Side-chain replacements in a nanobody against a bacterial HIT domain protein

The target was a bacterial HIT domain-containing protein, with this sequence: MEKDNDCLYCQRNELQKSLMIEVCDLSASALFLFKEQSHPGRCVVAYKDHVNELFELSVEDRNAFMSDVCQVASAIKKAFGATKINYGAYSDKLAHLHFHIVPKYKNEFEFGGVFEMNPQKIFLSEDAYAEVISKIKANL

The starting binder was a nanobody of 113 residues: QVQLVESGGGLVQPGRSLRLSCAASGYTISGATNAWYRQAPGKQRELVASIFLPDITNYADSVKGRFTISRDNGKNTVYLQMNSLKPEDTAVYYCNVGRRQYWGQGTQVTVSS

Structure prediction before any mutation:
Amino acid sequence: MEKDNDCLYCQRNELQKSLMIEVCDLSASALFLFKEQSHPGRCVVAYKDHVNELFELSVEDRNAFMSDVCQVASAIKKAFGATKINYGAYSDKLAHLHFHIVPKYKNEFEFGGVFEMNPQKIFLSEDAYAEVISKIKANL
Amino acid sequence: QVQLVESGGGLVQPGRSLRLSCAASGYTISGATNAWYRQAPGKQRELVASIFLPDITNYADSVKGRFTISRDNGKNTVYLQMNSLKPEDTAVYYCNVGRRQYWGQGTQVTVSS
Repeated sequence: MEKDNDCLYCQRNELQKSLMIEVCDLSASALFLFKEQSHPGRCVVAYKDHVNELFELSVEDRNAFMSDVCQVASAIKKAFGATKINYGAYSDKLAHLHFHIVPKYKNEFEFGGVFEMNPQKIFLSEDAYAEVISKIKANL
Repeated sequence: QVQLVESGGGLVQPGRSLRLSCAASGYTISGATNAWYRQAPGKQRELVASIFLPDITNYADSVKGRFTISRDNGKNTVYLQMNSLKPEDTAVYYCNVGRRQYWGQGTQVTVSS
């Protein structure tokens, strides 16, 4: 599996850091906290190598990747009491295989609808981001 | 029907304190984001403070250490304690719940000699 010099997930570059915070590496993936927190706990799970499509993975590698996605979704639901988790792999602009893991809360923003890639701008202080990350990691 | 009613605004001198209240009806504030925003004339509405998650609060840098957001779940009310007020805190303050979904009418805070 290869790296791409122009890919923000492969390079962990300034554009990547403007969008998300590195949380940790998982078995087959890297976990990031999305900086825009209109959905509290929204994360991104990116496959460890530069792969464009989910179907390009072997059965074994795909199962390992989806196991990481499930682990993160479960941790977020436990940590924050989300009503549902939404999953989205929208890679038109960022080809590297990744999932948005989007917790939703009954009677709150976008419950019952499709989550926006760029919703209203809710950003946290550094201390608040650290607390969100700590709660996620405690439930991994 | 959701209603948010702000109160506690007014005219105060620099260095003084005010407490804003936002009483909610038709919406249970516990377990959800509760926030205060403000908008000064000619400026964009900005986040001041939020209860982002039950045990995580978030403050704008300009108010950190001076303002405290809190809530009373039994009264279904969210508060903003504003200490050491400065002229630059002059704005209309808006209560928000449901992550920008519901807004109050706003209450004016004016800090002036």

The site combined target loops, carrying Ser38, Pro40, Tyr105, Asn107 to Phe109 and Gln120 to Ser125, with helices carrying Phe80, Ala128, Glu131, Val132 and Lys135. At the start, the binder's CDR2 lay across Pro40, Leu124 and the helical surface, while CDR3 reached the loops around Glu108 and Ile122. All structures and binding effects described here were predicted by computation, and none was measured. Numbering is sequential along each chain, with no antibody scheme. Each trial made replacements in the best binder so far, called the template.

Trial 1. Once F52V+R99Q was in the sequence, predicted affinity was about unchanged. In CDR2, Phe52 had rested against target Gln37, Pro40, Leu124 and Val132, whereas the smaller valine reached only Pro40. In CDR3, glutamine gave up the salt bridge from Arg99 to target Glu108 and settled against Ser38 and Phe109. A loss at one position may have offset a gain at the other. The starting design remained the template.

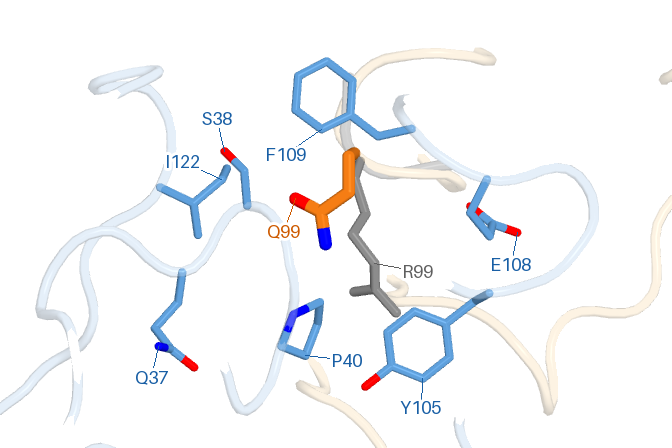
R99Q near target Ser38, Glu108 and Phe109, with the old side chain gray, the new one orange and target residues blue. Throughout, dashed lines are the polar contacts of just the one model drawn; the text follows the consensus of the predictions, so the two can differ.

Trial 2. R99V: a better binder, by prediction. Valine lost the salt bridge to target Glu108 and the contact with Pro40, but kept Ser38 and Ile122 and added Phe109 and Lys121. Burying a compact nonpolar group among these residues was apparently worth more than the ion pair, which must compete with water. R99V was carried forward.

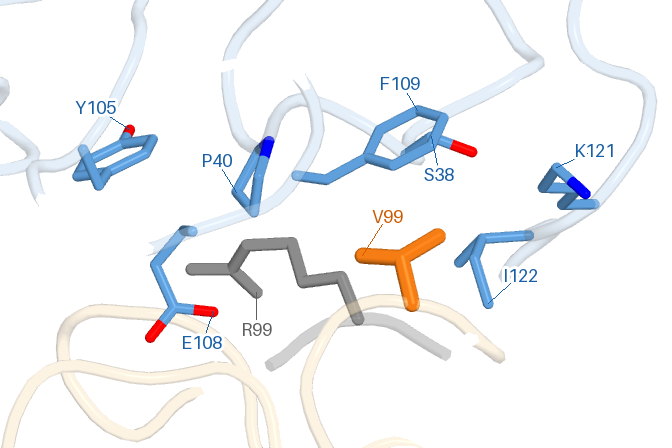
R99V among target Ser38, Glu108, Phe109, Lys121 and Ile122.

Trial 3. The complex with the binder bearing G31E+F52W was predicted to be looser than with the template. Position 31 in CDR1 only grazed target Glu108 before and after, although glutamate brought a like charge near it. Tryptophan kept the contacts of Phe52 with target Pro40, Ile122 and Leu124 and added Gln37. Either charge or bulk could have been responsible, and neither replacement was kept.

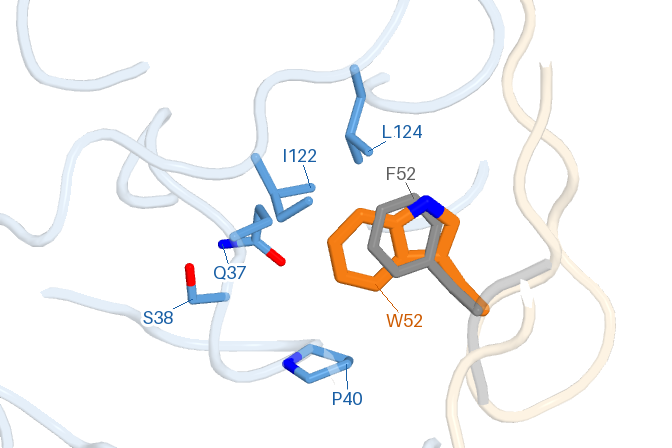
F52W beside target Gln37, Pro40, Ile122 and Leu124.

Trial 4 looked at A32G+T57K, and the predicted call was enhanced binding. Both positions lay at the rim, with binder residue 32 just brushing target Glu108 and residue 57 just brushing Ala128, as before. Elsewhere, binder Tyr27 came to rest against Glu108, and Phe52 lost target Ile122. These small shifts did not explain the gain. Both replacements entered the template.

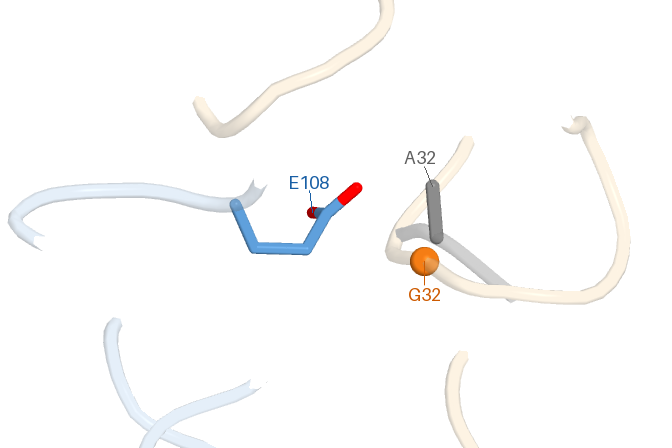
A32G next to target Glu108.

Trial 5. The binder was changed by F52W, and what followed was a large predicted impairment. Tryptophan retained target Pro40, Leu124 and Val132, and also met Gln37 and hydrogen-bonded to its backbone. The contacts alone therefore gave no reason for the loss. The larger indole ring may have fitted only with strain where a phenyl ring sat easily. Phe52 stayed.

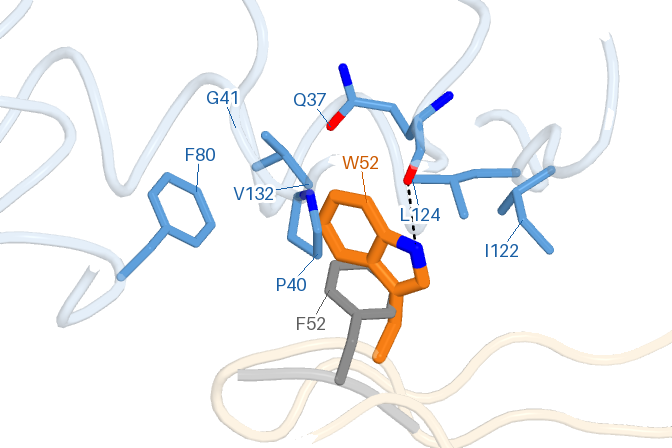
F52W with target Gln37, Pro40, Leu124 and Val132.

Trial 6. With F52W+Q101K in the sequence, computed affinity was far lower. In the template, Phe52 covered target Pro40, Leu124 and Val132, while Gln101 in CDR3 had no consistent partner. The variant could not be placed reliably on the target, so its contacts were unknown. Since F52W alone had cost heavily, little could be learned about the lysine.

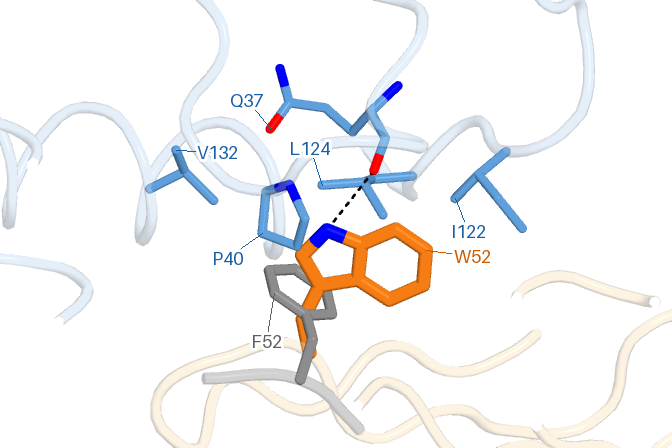
F52W near target Pro40, Ile122, Leu124 and Val132.

Trial 7. F52W+P54A: a much worse binder in the prediction. Binder Pro54 had lain against target Phe80 and Lys135, so this pair altered both the aromatic residue of CDR2 and a proline that probably stiffened the loop. No dependable bound arrangement emerged. The tryptophan could have accounted for the loss by itself, and the template stood.

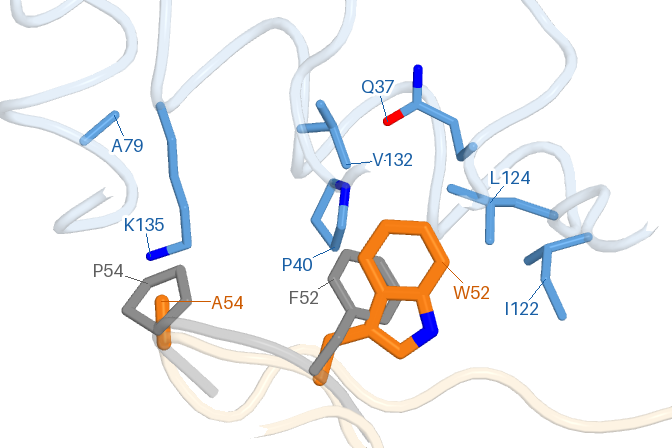
F52W+P54A with target Pro40, Ala79, Leu124, Val132 and Lys135.

Trial 8. The binder bearing G31E+F52W was expected to form a looser complex than the template, which now included Gly32 and Lys57. Glu31, like the glycine before it, only skirted target Glu108. Trp52 gained target Gln37 and Ile122 but left Val132, and the salt bridge from binder framework residue Lys64 to target Asp127 disappeared. That distant loss suggested a shift in how the nanobody sat. The pair was dropped.

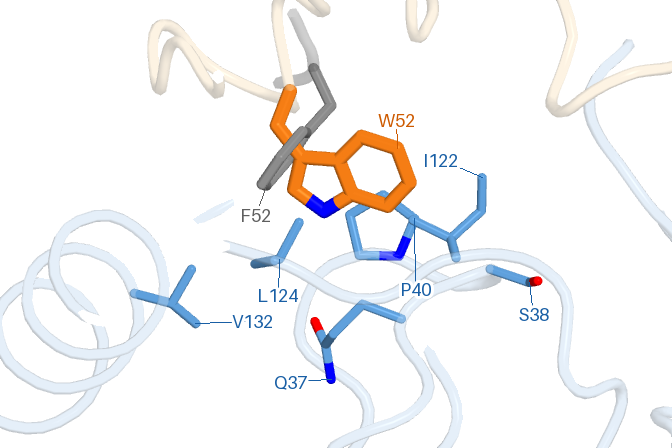
F52W among target Gln37, Ser38, Pro40, Ile122 and Leu124.

Trial 9 examined F52W+L53A, and the prediction was reduced binding. Trp52 added target Gln37 and Ile122 to the phenylalanine's partners. Leu53 had leaned on target Tyr105, whereas the short alanine hardly reached Pro40 and Phe80. Target Lys135 formed a salt bridge with binder Asp55 and lost contact with Pro54. The loss was milder than with F52W alone, perhaps because a smaller neighbor left room for the indole, but the template was retained.

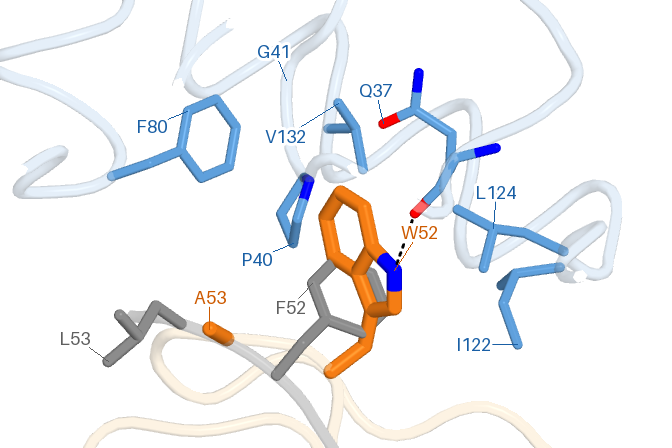
F52W+L53A beside target Gln37, Pro40, Phe80 and Leu124.

Trial 10. The binder was changed by P54A, with no net effect on modelled binding. Alanine gave up the proline's contacts with target Phe80 and Lys135 and found no steady partner, while binder Leu53 moved against Phe80. The neighbor may thus have compensated by covering the same aromatic surface. The template kept Pro54.

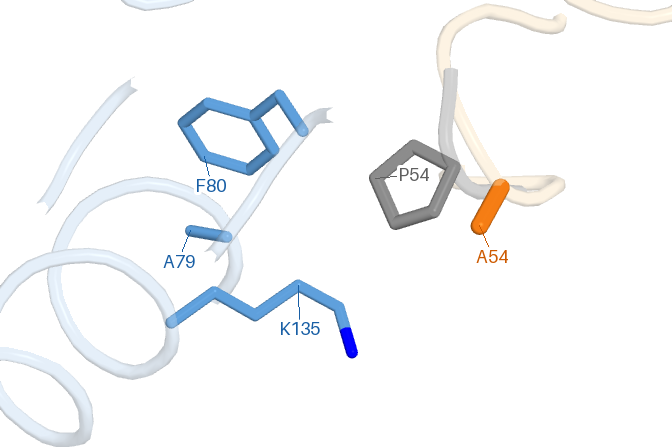
P54A with target Ala79, Phe80 and Lys135.

Trial 11. Once Y27D+F52W was in place, predicted affinity fell sharply. Tyr27 in CDR1 had both lain against target Glu108 and hydrogen-bonded to it. Aspartate is shorter and would offer that glutamate a like charge. However, the variant's position on the target was too uncertain to give contacts, and with Trp52 present no separate cost could be assigned to Asp27. Neither was kept.

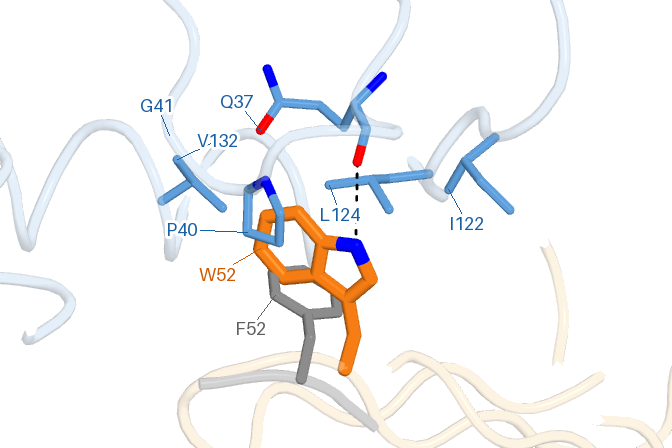
F52W near target Gln37, Pro40, Gly41 and Val132.

Trial 12. L53P+V99N: a far better binder, as computed. Where Leu53 had touched only target Tyr105, proline met Pro40, Phe80 and Tyr105. Its ring suits aromatic faces and may also have steadied CDR2. Asn99 left target Lys121 and Ile122, kept Phe109, met Glu108 and hydrogen-bonded to the backbone of Ser38, which a valine side chain cannot do. Binder Tyr27 gained a hydrogen bond to the backbone of target Asn107, and binder Arg100 gained one to Ser38. The credit belonged to the pair, and both were carried forward.

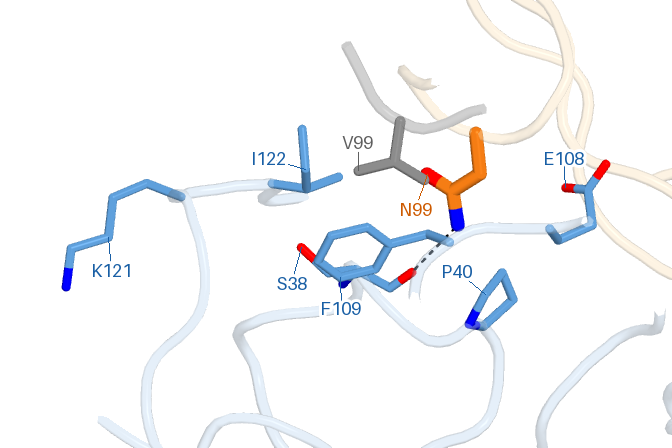
V99N among target Ser38, Glu108, Phe109, Lys121 and Ile122.

Trial 13. The complex with the binder bearing F52W was predicted to be far looser than with the new template. Tryptophan exchanged target Val132 for Gln37 and Ile122. Binder Thr33 gained a hydrogen bond to target Glu108, but Tyr27 lost its bond to the target's Asn107 backbone and Arg100 came away from target Phe109. Extra bulk in CDR2 seemed to disturb the other loops, and Phe52 remained.

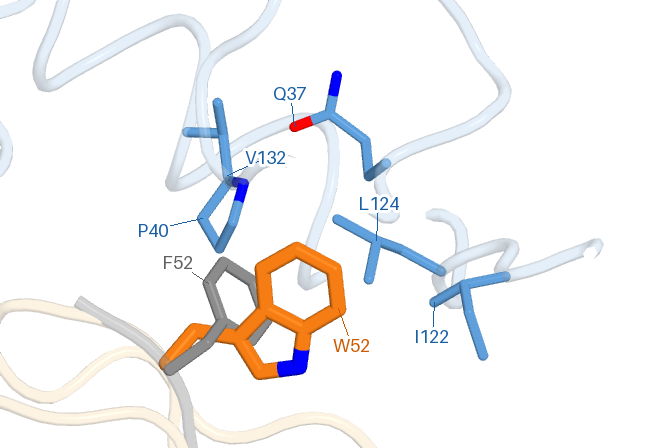
F52W with target Gln37, Pro40, Ile122, Leu124 and Val132.

Trial 14 looked at P54A+N99V, and the predicted call was reduced binding. Ala54 preserved the proline's contacts with target Phe80 and Lys135. Val99 regained target Lys121 and Ile122 but lost the hydrogen bond to the Ser38 backbone, while binder Tyr27 parted from target Asn107. Because P54A had been neutral on the earlier template, removal of the asparagine was the likelier cause, though it was not isolated. The template was unchanged.

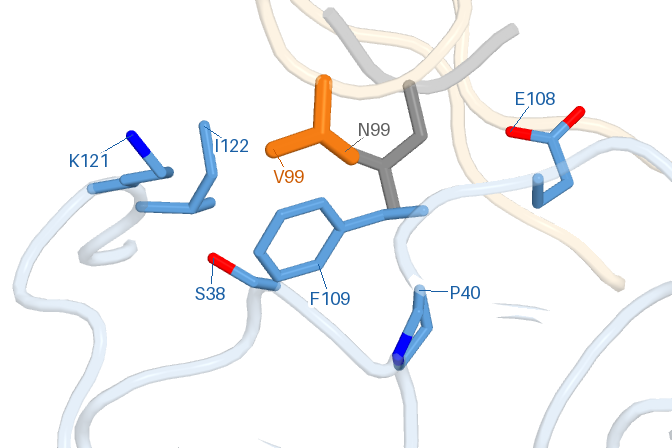
N99V beside target Ser38, Glu108, Phe109 and Ile122.

Trial 15. The binder was changed by R100L, and predicted binding stayed about the same. Arg100 had hydrogen-bonded to target Ser38 and lain along Phe109 and Ile122. Leucine kept Ile122 and reached Lys121 instead. Nonpolar contact may have made up for the lost bond, so the positive charge appeared dispensable. The template kept its arginine.

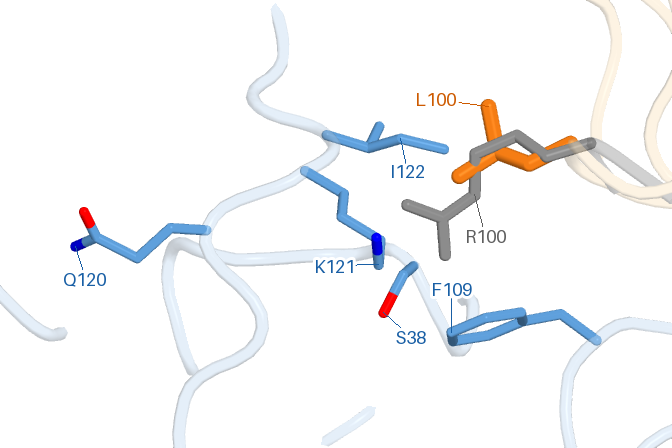
R100L with target Ser38, Phe109, Lys121 and Ile122.

Trial 16. Once I56S+G98Y was in the sequence, expected affinity was far lower. Ile56 had covered target Ala128, Glu131, Val132 and Lys135, a helical face that a small polar serine would fill poorly. Gly98 had made a backbone-to-backbone hydrogen bond with target Phe109, a close approach that a tyrosine ring might obstruct. No trustworthy complex was obtained, so either explanation remained possible, and both replacements were discarded.

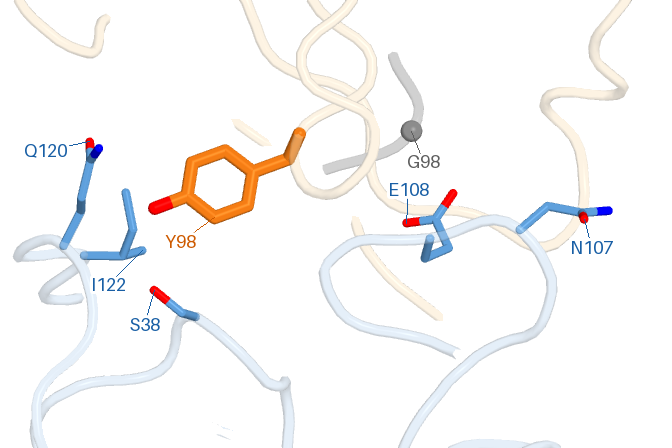
G98Y, with the variant laid onto the template's pose, near target Ser38, Asn107, Glu108 and Ile122.

Trial 17. F52W+N99V: a much weaker binder, by prediction. Trp52 traded target Val132 for Ile122, and Val99 gave up the hydrogen bond to the target's Ser38 backbone while gaining Lys121 and Ile122. Binder Tyr27 lost target Asn107, and Pro53 lost target Phe80. F52W alone had already caused a large drop on this template, so the valine's share was unclear. Neither was adopted.

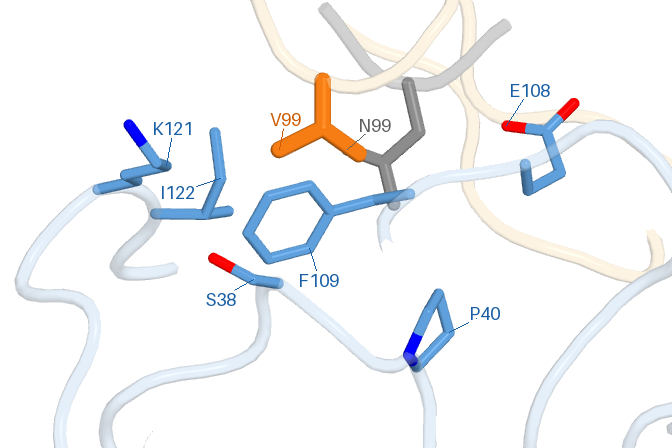
N99V among target Ser38, Pro40, Phe109, Lys121 and Ile122.

Trial 18. The binder bearing G32A+P53F was modelled to form a far looser complex than the template. Residue 32 stayed at the margin of target Glu108. Phe53 met target Phe80 and Gly81 but abandoned Pro40 and Tyr105. Binder Tyr27 lost its hydrogen bond to target Glu108, Pro54 lost target Phe80, and Ile56 lost target Ala128. The large ring may have displaced CDR2, although an effect of losing the flexible glycine could not be excluded. The template stood.

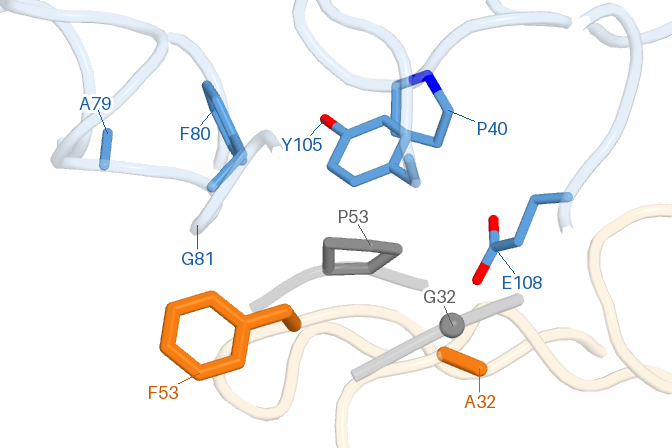
G32A+P53F with target Pro40, Phe80, Gly81, Tyr105 and Glu108.

The best design overall came from trial 12. It carried A32G+L53P+T57K+R99N relative to the start, was predicted to bind far better, and had a confidently modelled interface.

Its sequence was: QVQLVESGGGLVQPGRSLRLSCAASGYTISGGTNAWYRQAPGKQRELVASIFPPDIKNYADSVKGRFTISRDNGKNTVYLQMNSLKPEDTAVYYCNVGNRQYWGQGTQVTVSS

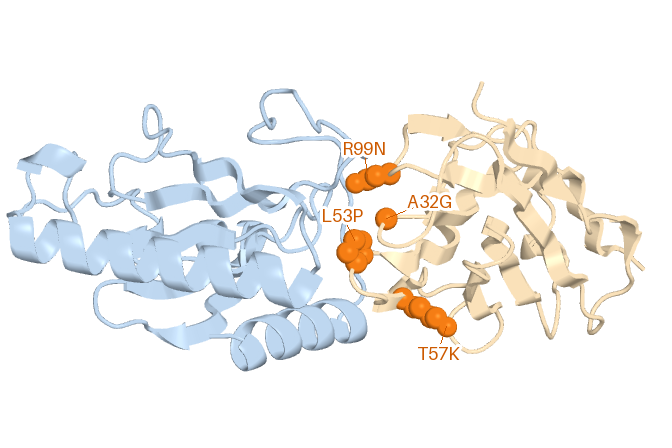
The whole final complex, with the target pale blue, the binder pale orange and the side chains that differ from the start as orange spheres.

Taken together, the predictions favored a nonpolar CDR2 of closely matched size. Binder Phe52 covered target Pro40, Leu124 and Val132, Pro53 sat among target Pro40, Phe80 and Tyr105, and Ile56 lay along the target helix from Ala128 to Lys135. Against the target's loops they favored hydrogen bonds to exposed backbone, from binder Tyr27 and Gln101 to Asn107, from Gly98 to Phe109, and from Asn99 to Ser38. Position 99 did best with a compact, uncharged side chain: valine outperformed arginine, and asparagine was probably better still. Alanine at 54 and leucine at 100 were tolerated.

The clearest thing to avoid was tryptophan at 52, since every variant carrying it had weaker predicted binding, even when it touched more of the target. On the less certain evidence of paired replacements, the predictions also disfavored aromatic bulk at 53 or 98 and a small polar residue at 56, and they gave no support to acidic residues at 27 or 31, near the target's Glu108.